The starting design was an antibody Fv set against the HicB-like antitoxin domain-containing protein of a bacterial toxin-antitoxin system. Its heavy chain lay across a strand and a neighbouring helix of the target, while loops from both chains met an acidic target loop.

Target sequence: MRDLRQYPFEIHPLSDDDGGGYLISFPDFSECISDGETVEEAIQNGQDALAETIAALESIGQPVPEPGSGGDYSGKFIQRVPKSLHARLAARAKQEGVSMNSLVISFLSESLGKRETA

Starting design: VH: EVQLVESGGGLVKPGGSLRLSCAASGFFFSSHAMHWVRQTPEKRLEWVATIKMASGKKYFPDSVKGRFTISRDNAKNSLYLQMNSLRAEDTAVYYCARGGYTRDEFGFWVMDVWGQGTTVTVSS VL: DIVMTQTPLSLSVTPGQPASISCKSSQRLLSSDGDNRLNWYLQKPGQSPQLLIYYASKRDSGVPDRFSGSGSGTDFTLKISRVEAEDVGVYYCMQGLQTPLTFGGGTKVEIK

Computed backbone of the complex, before any changes:
């Protein structure tokens, strides 16, 4: 099973002109996007969309892009989320020796798991 | 290659209900917002409903809010419009339309692919 | 609601001559991202609408160079530099700035 946390992603808040919420996209794929009303929801839905896209590519015998093969790892995450949150995530990711995407997915997945079991 | 095919139109009496379907193929359906737009007999185009991707957030004009419901089934690449309490002014050709694609180049309010339409006639 | 007004209602054009269609909105269509959220569609006889121009001036893939869009704020124009027989149909503008999404009343283009 691929570690979906290794695929970089970009999150952009949607303006009121676009109905609000957050858009997530995966630059390694030509067309893999999703959305959510919160950053946490967008990330979770993005993981689901990523899994679906991979399964679809496999079902038709097309190659699945490797993580980072899109060549562009966007840092635009912080522009649409409080800058202090971005800085804290970047610092923690460096401290732990992991990518920021991996750290964010781990934190949000853990938080969602605690809420469901609580 | 990209196709949208509507079905489920027909003749219905005022107060009745219909469910329209739109079958999508040739693209990653779950990555697109989807829309319903209708064309009246006078050839006016009217936006009817939008549903976002996984969030499933829905948008309607006041003329249909509370009477129409939009839904999608990403596993079946299908979009639906449930129309209740139909009125004569709901008579139209109903199109499904695809919203924008990756990285918001079009934005999801831009309708870049339209189906062939399915006709709904509401009369006594 | 944003009202979209198209002029003329119909246009009869000699083949090879230019055509120009106006669309005016009751409010400015400039988004927070700096794009004018005005789109143009063509509905050819017996067909569904097809996208021509998005965000006032950007041609959709496969749309011929003879189609161009311009304008900003509340005043927008679609131009066809040399009208061909295949350009016959009804042209609609649409605003994608805010719900409810609204269309102009259409401009019918015919060949003389």
């Amino acid at each position: 099973m691929r570690d979906l946390r290794q695929y970089p992603f970009e999150i952009h808040p949607l303006s009121d002109d676009d109905g609000g919420g957050y858009l997530i996209s995966f630059p390694d794929f030509s067309e893999c996007i999703s959305d959510g009303e919160t950053v946490e929801e967008a990330i979770q839905n993005g993981q689901d969309a990523l899994a679906e896209t991979i399964a679809a590519l496999e079902s038709i015998g097309q190659p699945v892009p490797e993580p980072g093969s899109g060549g562009d790892y966007s840092g635009k995450f912080i522009q649409r989320v409080p800058k202090s949150l971005h800085a804290r995530l970047a610092a923690r990711a460096k401290q732990e020796g992991v990518s920021m995407n991996s750290l964010v997915i781990s934190f949000l997945s853990e938080s969602l798991g605690k809420r469901e079991t609580a | 290659e990209v196709q949208l095919v509507e079905s489920g139109g027909g003749l219905v009496k005022p107060g009745g209900s219909l469910r329209l379907s739109c079958a999508a193929s040739g693209f990653f359906f779950s990555s697109h917002a989807m829309h319903w737009v209708r064309q009246t007999p006078e050839k006016r185009l009217e936006w009817v409903a939008t549903i976002k991707m996984a969030s499933g957030k829905k948008y309607f004009p006041d003329s249909v809010k509370g009477r129409f419901t939009i839904s999608r089934d990403n596993a079946k690449n299908s979009l639906y419009l449930q129309m209740n309490s139909l009125r004569a002014e709901d008579t139209a050709v109903y199109y499904c339309a695809r919203g924008g694609y990756t990285r918001d180049e079009f934005g999801f309010w831009v309708m870049d692919v339209w189906g062939q339409g399915t006709t709904v006639t509401v009369s006594s | 609601d944003i009202v979209m007004t198209q002029t003329p209602l119909s246009l009869s054009v000699t083949p090879g001559q230019p055509a120009s269609i106006s669309c005016k909105s009751s409010q400015r269509l400039l988004s927070s991202d700096g794009d004018n959220r005005l789109n143009w569609y063509l509905q050819k006889p017996g067909q569904s609408p097809q996208l021509l121009i998005y965000y006032a001036s950007k041609r959709d893939s496969g749309v011929p160079d003879r189609f161009s869009g311009s304008g900003s704020g509340t005043d927008f124009t679609l131009k066809i530099s040399r009208v061909e027989a295949e350009d016959v149909g009804v042209y609609y503008c649409m605003q994608g700035l805010q719900t409810p999404l609204t269309f102009g009343g259409g401009t019918k283009v015919e060949i003389k």

Binder residues carry the prefix H: or L: for the heavy or light chain, target residues have no prefix, and numbering is sequential along each chain. CDR-H1 reached Glu31, Ile33 and the helix around Glu52, and CDR-H2 gathered around Asp35. CDR-H3 and the light chain faced Asp17 and Asp18.

All structures and binding changes described here are computational predictions, not observations. Each mutant was compared with its parent, the best design up to that point.

## Mutant 1: H:M53L

H:M53L was predicted to boost binding and became the parent. In CDR-H2, H:Met53 had rested against Ser34 and Asp35, whereas leucine lay against Ile33 and Ser34. A branched hydrocarbon side chain probably made a better partner for the nonpolar Ile33.

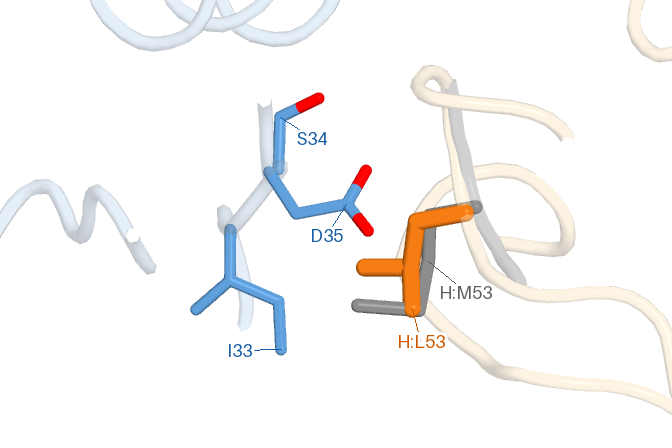
H:M53L beside Ile33, Ser34 and Asp35, with the old side chain in gray overlaid on the new pose, the new one in orange and target residues in blue. Dashes in these pictures mark polar contacts in a single prediction; the description keeps to bonds found in a majority of the models.

## Mutant 2: H:L53K + H:S55K

The pair H:L53K + H:S55K came out behind in the prediction. H:Lys53 touched only Asp35, and H:Lys55 found no stable partner where serine had hydrogen-bonded to Asp35 through backbone and side chain. The binder shifted, and the backbone bond from H:Ala54 to Asp35 also disappeared. Added positive charge apparently could not replace this close fit, although the blame cannot be divided between the mutations.

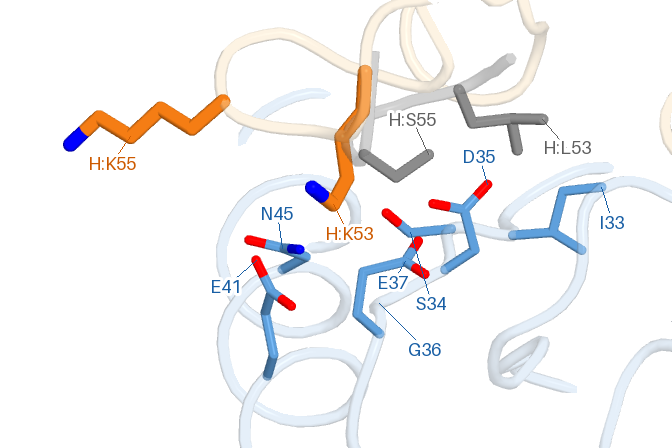
H:L53K + H:S55K with Ile33 through Glu37, Glu41 and Asn45.

## Mutant 3: H:L53R

H:L53R was expected to reduce affinity sharply. Arginine kept leucine's contacts with Ile33 and Ser34 and added a salt bridge to Asp35, but the pose moved. H:His32 no longer leaned on Glu31, and H:Lys57 lost its bond to the Gly19 backbone. Accommodating the long, charged side chain seems to have cost more than the salt bridge returned.

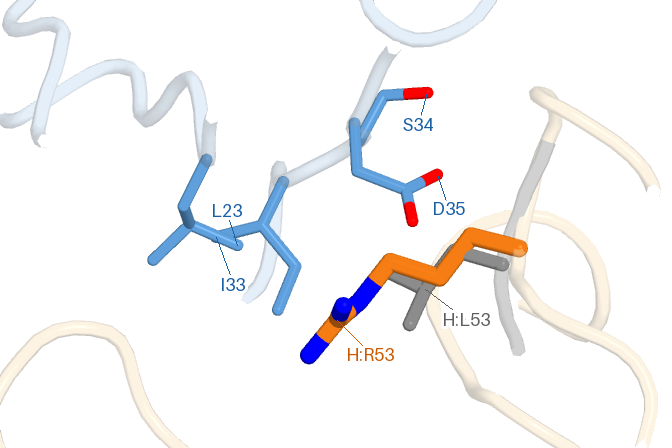
H:L53R among Leu23, Ile33, Ser34 and Asp35.

## Mutant 4: H:F108L

The CDR-H3 mutation H:F108L came out ahead in the prediction and was kept. Leucine touched Asp18, as phenylalanine had, so the local contact did not explain the gain. The smaller side chain may have let the binder settle differently: in the shifted pose, H:Lys52 formed a salt bridge with Asp35 and H:Leu53 reached the same residue, though some other contacts were lost.

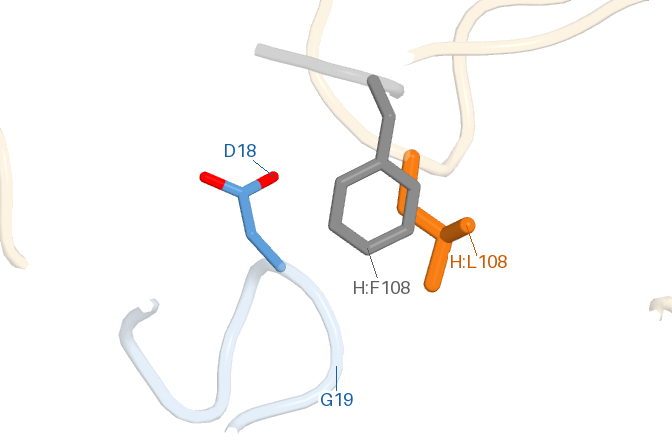
H:F108L next to Asp18 and Gly19.

## Mutant 5: H:L53K

On its own, H:L53K was predicted to diminish binding greatly. Leucine had spanned Ile33, Ser34 and Asp35, while lysine retained only Asp35. As the binder moved, H:Ser31 lost its hydrogen bond to the Ile33 backbone and H:Phe28 left Thr53. Despite the nearby acid, this site appeared to prefer a nonpolar side chain.

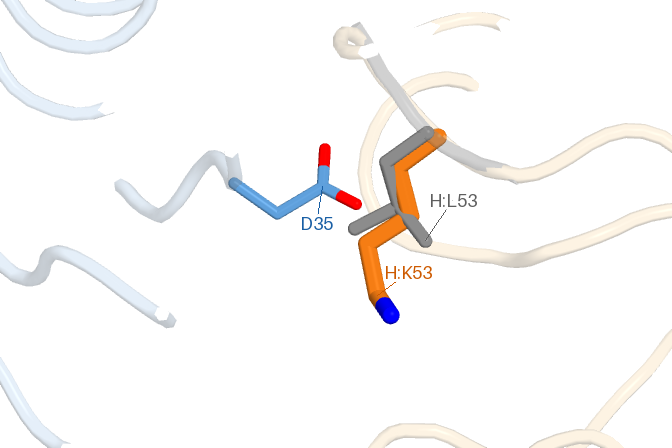
H:L53K beside Asp35, with the parent overlaid on the new pose.

## Mutant 6: H:L53Y

With H:L53Y, the design came out far behind in the prediction. Tyrosine reached Leu23 and stayed against Ile33 and Asp35, but gave up Ser34. The pose changed and the bond from H:Ser31 to Ile33 was again lost, suggesting that the broad, rigid ring fitted the strand poorly.

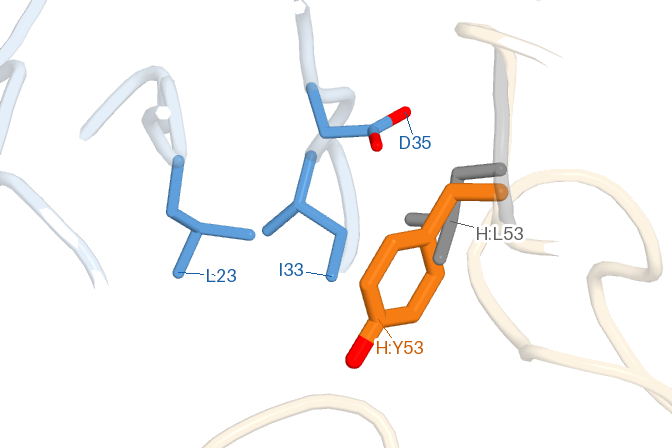
H:L53Y with Leu23, Ile33 and Asp35, the parent overlaid on the new pose.

## Mutant 7: H:W109H

H:W109H was expected to reduce affinity. In CDR-H3, H:Trp109 had hydrogen-bonded to the backbone of Asp17, a residue that histidine only grazed. Both rings can donate a hydrogen bond, but the smaller one probably lacked the reach.

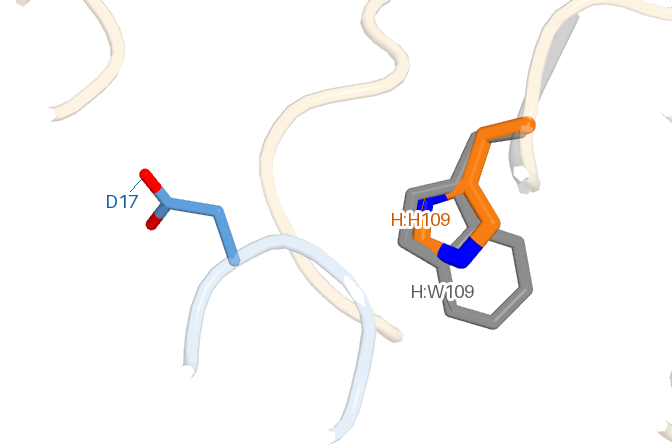
H:W109H near Asp17, with the parent overlaid on the new pose.

## Mutant 8: H:F28I

H:F28I came out about level in the prediction, and the parent was retained. The CDR-H1 phenylalanine had covered Glu31 and the helix residues Thr53 and Leu57, while isoleucine kept only Glu31. The ring's contact with the helix therefore seemed to contribute little in this parent.

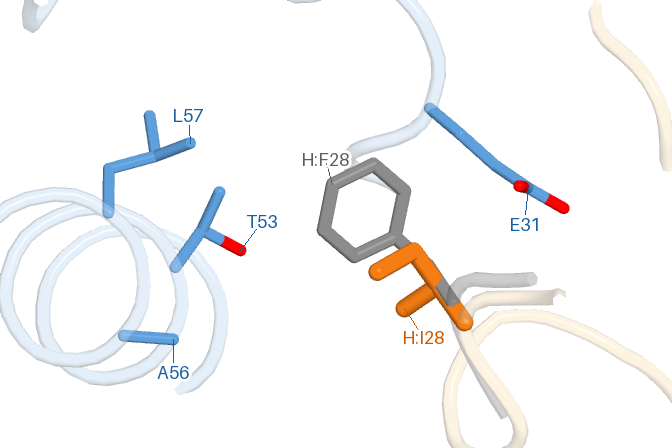
H:F28I with Glu31, Thr53, Ala56 and Leu57.

## Mutant 9: H:S55Y

H:S55Y was predicted to diminish binding severely. Serine had held Asp35 with its backbone and hydroxyl, whereas tyrosine merely brushed Asp35 and Asn45. Tyrosine's hydroxyl sits much farther from the main chain. Since lysine had lost the same bonds, the position probably needed a short side chain able to bond to the carboxylate at close range.

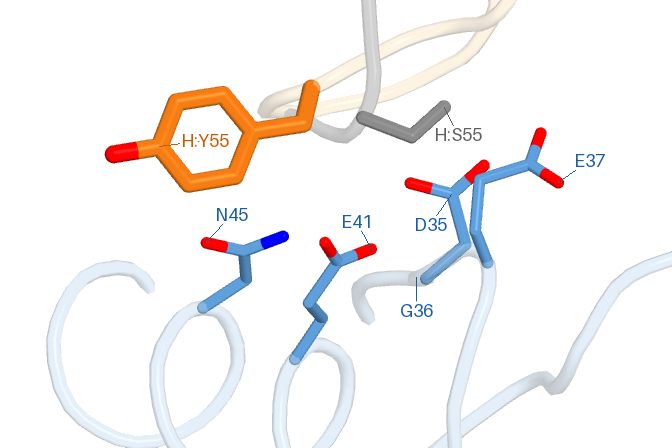
H:S55Y with Asp35, Gly36, Glu37, Glu41 and Asn45.

## Mutant 10: H:R103Y

In the prediction, H:R103Y came out behind. This CDR-H3 position exchanged arginine's contact with Pro27 for tyrosine's with Ser25 and Ile33. Meanwhile, H:Ser31 and H:His32 lost their packing against Glu31, and H:Ser31 its bond to Ile33. The ring may have gained its place at the expense of CDR-H1.

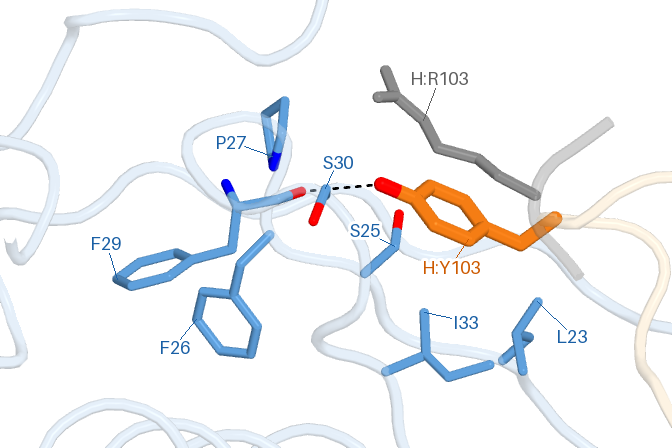
H:R103Y amid target residues including Ser25, Pro27 and Ile33.

## Mutant 11: H:G107L + L:D33K

Together, H:G107L + L:D33K were expected to enhance affinity, and both were carried forward. In CDR-L1, L:Asp33 had placed a negative charge near Asp18, and lysine turned that repulsion into a salt bridge. H:Gly107 had only skimmed Asp18 and its replacement made no lasting target contact, but the adjacent H:Phe106 now met Leu14 and Leu23. Charge reversal offers the simplest explanation, yet neither mutation was tested alone, and a change in CDR-H3 may have contributed.

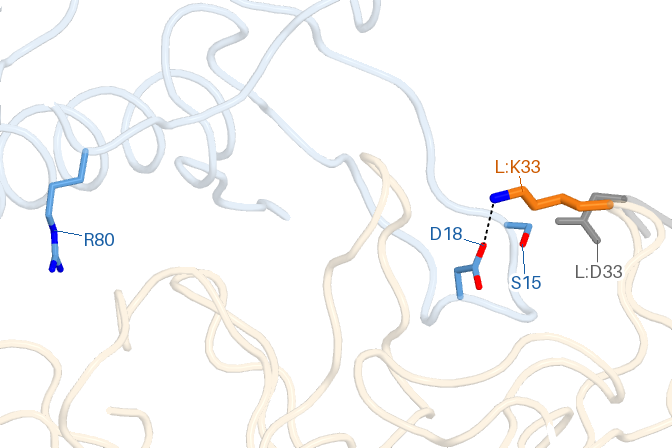
L:D33K with Ser15, Asp18 and Arg80.

## Mutant 12: H:L53N

H:L53N came out far behind the new parent in the prediction. Asparagine kept the contact with Asp35 but lost Ile33 and Ser34, and packing loosened in CDR-H1 and at H:Leu108. Because asparagine is fairly close to leucine in size and shape, its polarity was the likely problem.

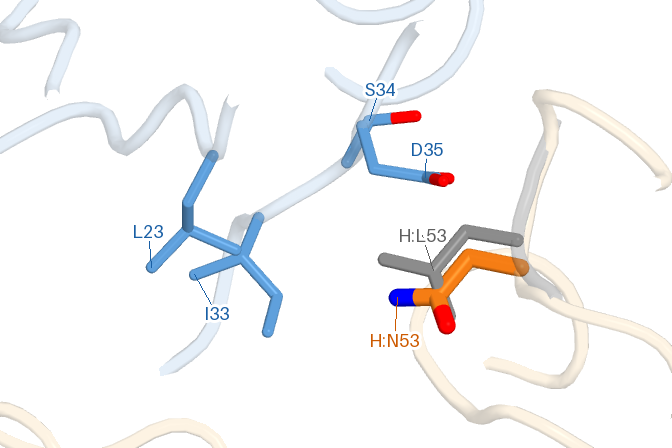
H:L53N beside Leu23, Ile33, Ser34 and Asp35.

## Mutant 13: L:R37G

L:R37G was predicted to diminish binding. The CDR-L1 arginine had paired with the charge of Asp18 and hydrogen-bonded to the Asp17 backbone, and glycine did neither. New backbone bonds from H:Arg103 to Pro27 and Phe29 apparently did not compensate for the loss at the acidic loop.

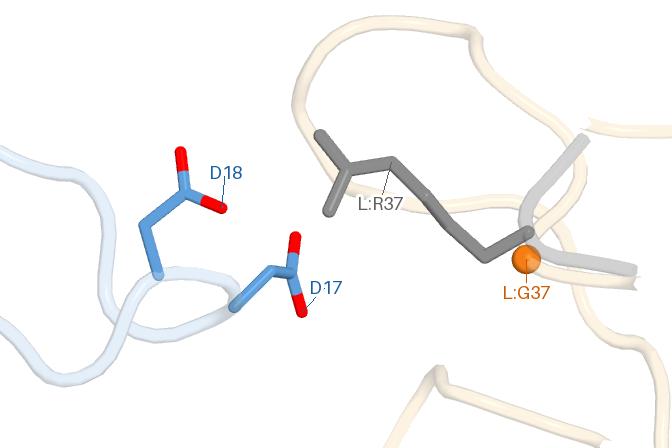
L:R37G opposite Asp17 and Asp18.

## Mutant 14: H:K52S + H:A54Y

The CDR-H2 combination H:K52S + H:A54Y was expected to reduce affinity. H:Tyr54 preserved alanine's contacts with Asp35 and Asn45, extended to Asp48 and Ala49, and hydrogen-bonded to Glu52. H:Ser52, however, offered only a hydrogen bond to Asp35, where lysine had formed a salt bridge and also bonded to the backbones of Gly19 and Gly20. Losing that link between strand and loop may have outweighed the added helix contact, but the effects were not separated.

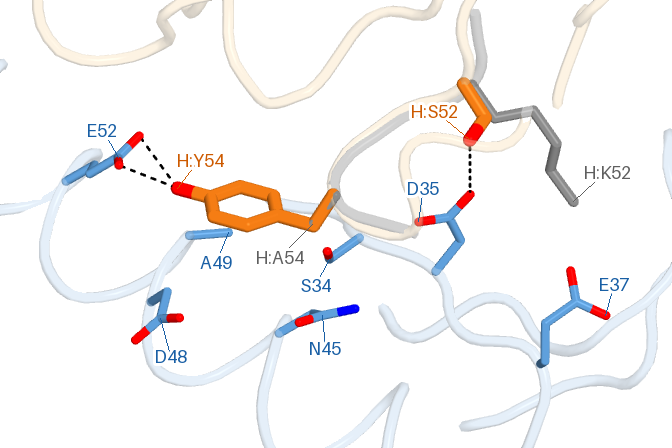
H:K52S + H:A54Y with target residues including Asp35, Asn45, Asp48, Ala49 and Glu52.

## Mutant 15: H:L53Y

Tried in the current parent, H:L53Y was again predicted to diminish binding greatly. This time tyrosine touched Ile33, Ser34 and Asp35 just as leucine did, so the contacts did not account for the penalty. A poor match in shape remained plausible.

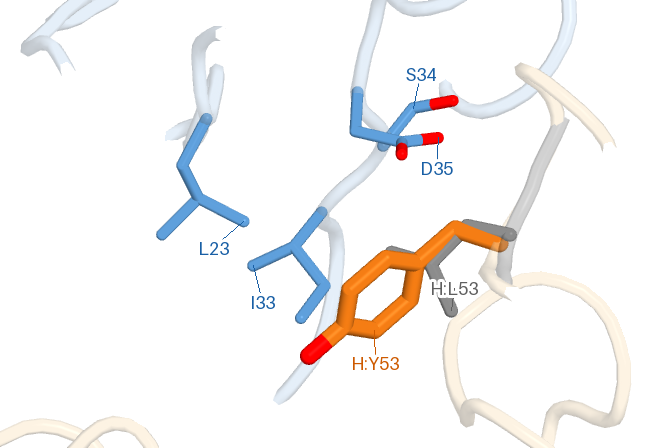
H:L53Y against Leu23, Ile33, Ser34 and Asp35.

## Mutant 16: H:H32G + L:S32Q

H:H32G + L:S32Q came out far behind in the prediction. Glycine removed the hydrogen bond and packing between H:His32 and Glu31, leaving only a faint contact with Asp35. L:Gln32 kept its backbone bond to Asp17 but lacked the one made by serine's hydroxyl. The binder shifted, drawing H:Phe28 off Glu31 and Leu57, and H:Leu53 off Ile33. Either mutation, or both, could have been responsible.

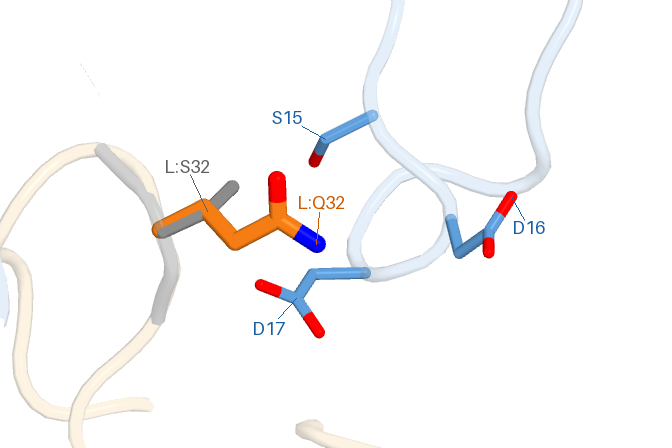
L:S32Q beside Ser15, Asp16 and Asp17, with the parent overlaid on the new pose.

## Mutant 17: H:S30H

H:S30H was expected to enhance affinity and was adopted. The CDR-H1 serine had hydrogen-bonded to Glu52. Histidine instead bonded to Thr53 and lay across Ala49, Glu52 and Thr53. Its ring probably suited this partly polar helix face by covering more surface while still supplying a hydrogen bond.

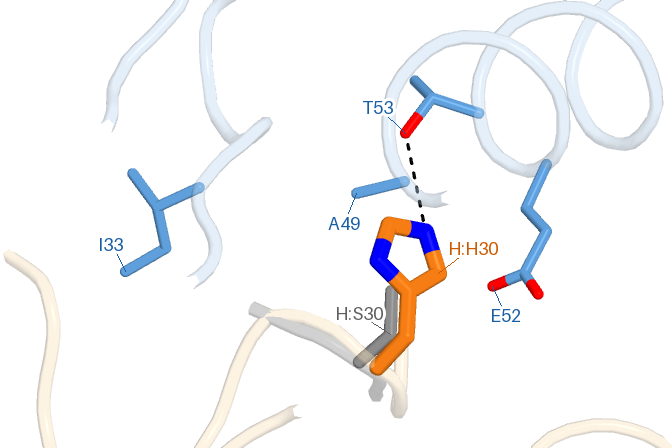
H:S30H with Ile33, Ala49, Glu52 and Thr53.

## The resulting design

The best design combined H:S30H + H:M53L + H:G107L + H:F108L + L:D33K. It came out far ahead of the starting design in the prediction, and its interface was modelled with confidence.

Final design: VH: EVQLVESGGGLVKPGGSLRLSCAASGFFFHSHAMHWVRQTPEKRLEWVATIKLASGKKYFPDSVKGRFTISRDNAKNSLYLQMNSLRAEDTAVYYCARGGYTRDEFLLWVMDVWGQGTTVTVSS VL: DIVMTQTPLSLSVTPGQPASISCKSSQRLLSSKGDNRLNWYLQKPGQSPQLLIYYASKRDSGVPDRFSGSGSGTDFTLKISRVEAEDVGVYYCMQGLQTPLTFGGGTKVEIK

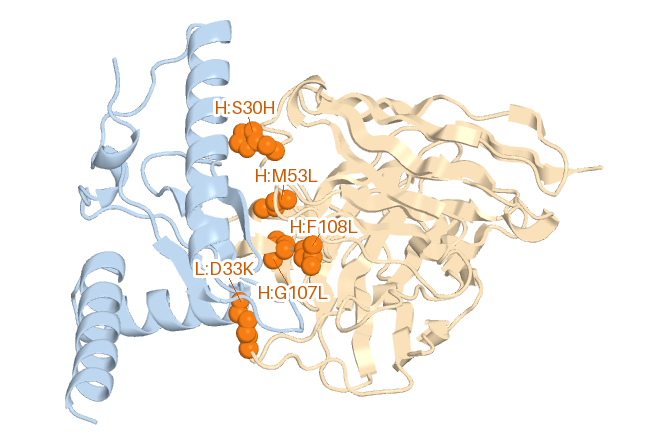
The whole final complex, with the target in pale blue, the binder in pale orange and side chains that differ from the start as orange spheres.

Along the strand from Ile33 to Asp35, the predictions favored a closely fitted CDR-H2. That meant a medium-sized, branched, nonpolar side chain at H:Leu53 and a short hydrogen-bonding one at H:Ser55, with H:Lys52 and the backbone of H:Ala54 also engaging Asp35. In CDR-H1 they favored a polar ring at H:His30 against the helix, and the best design kept H:His32 bonded to Glu31. H:Phe28 was more tolerant, accepting isoleucine.

At Asp17 and Asp18, the favored designs presented positive charge through L:Lys33 and L:Arg37, hydrogen bonds through H:Trp109 and L:Ser32, and the compact H:Leu108 in place of an aromatic ring.

The predictions argued against replacing H:Leu53 with a charged, polar or aromatic residue, enlarging H:Ser55, exchanging H:Arg103 for tyrosine, or shortening H:Trp109 or L:Arg37. An acid facing Asp18 was probably also a liability. Although the site was acidic, positive charge appeared useful only where it could reach a carboxylate without displacing nonpolar packing or close hydrogen bonds.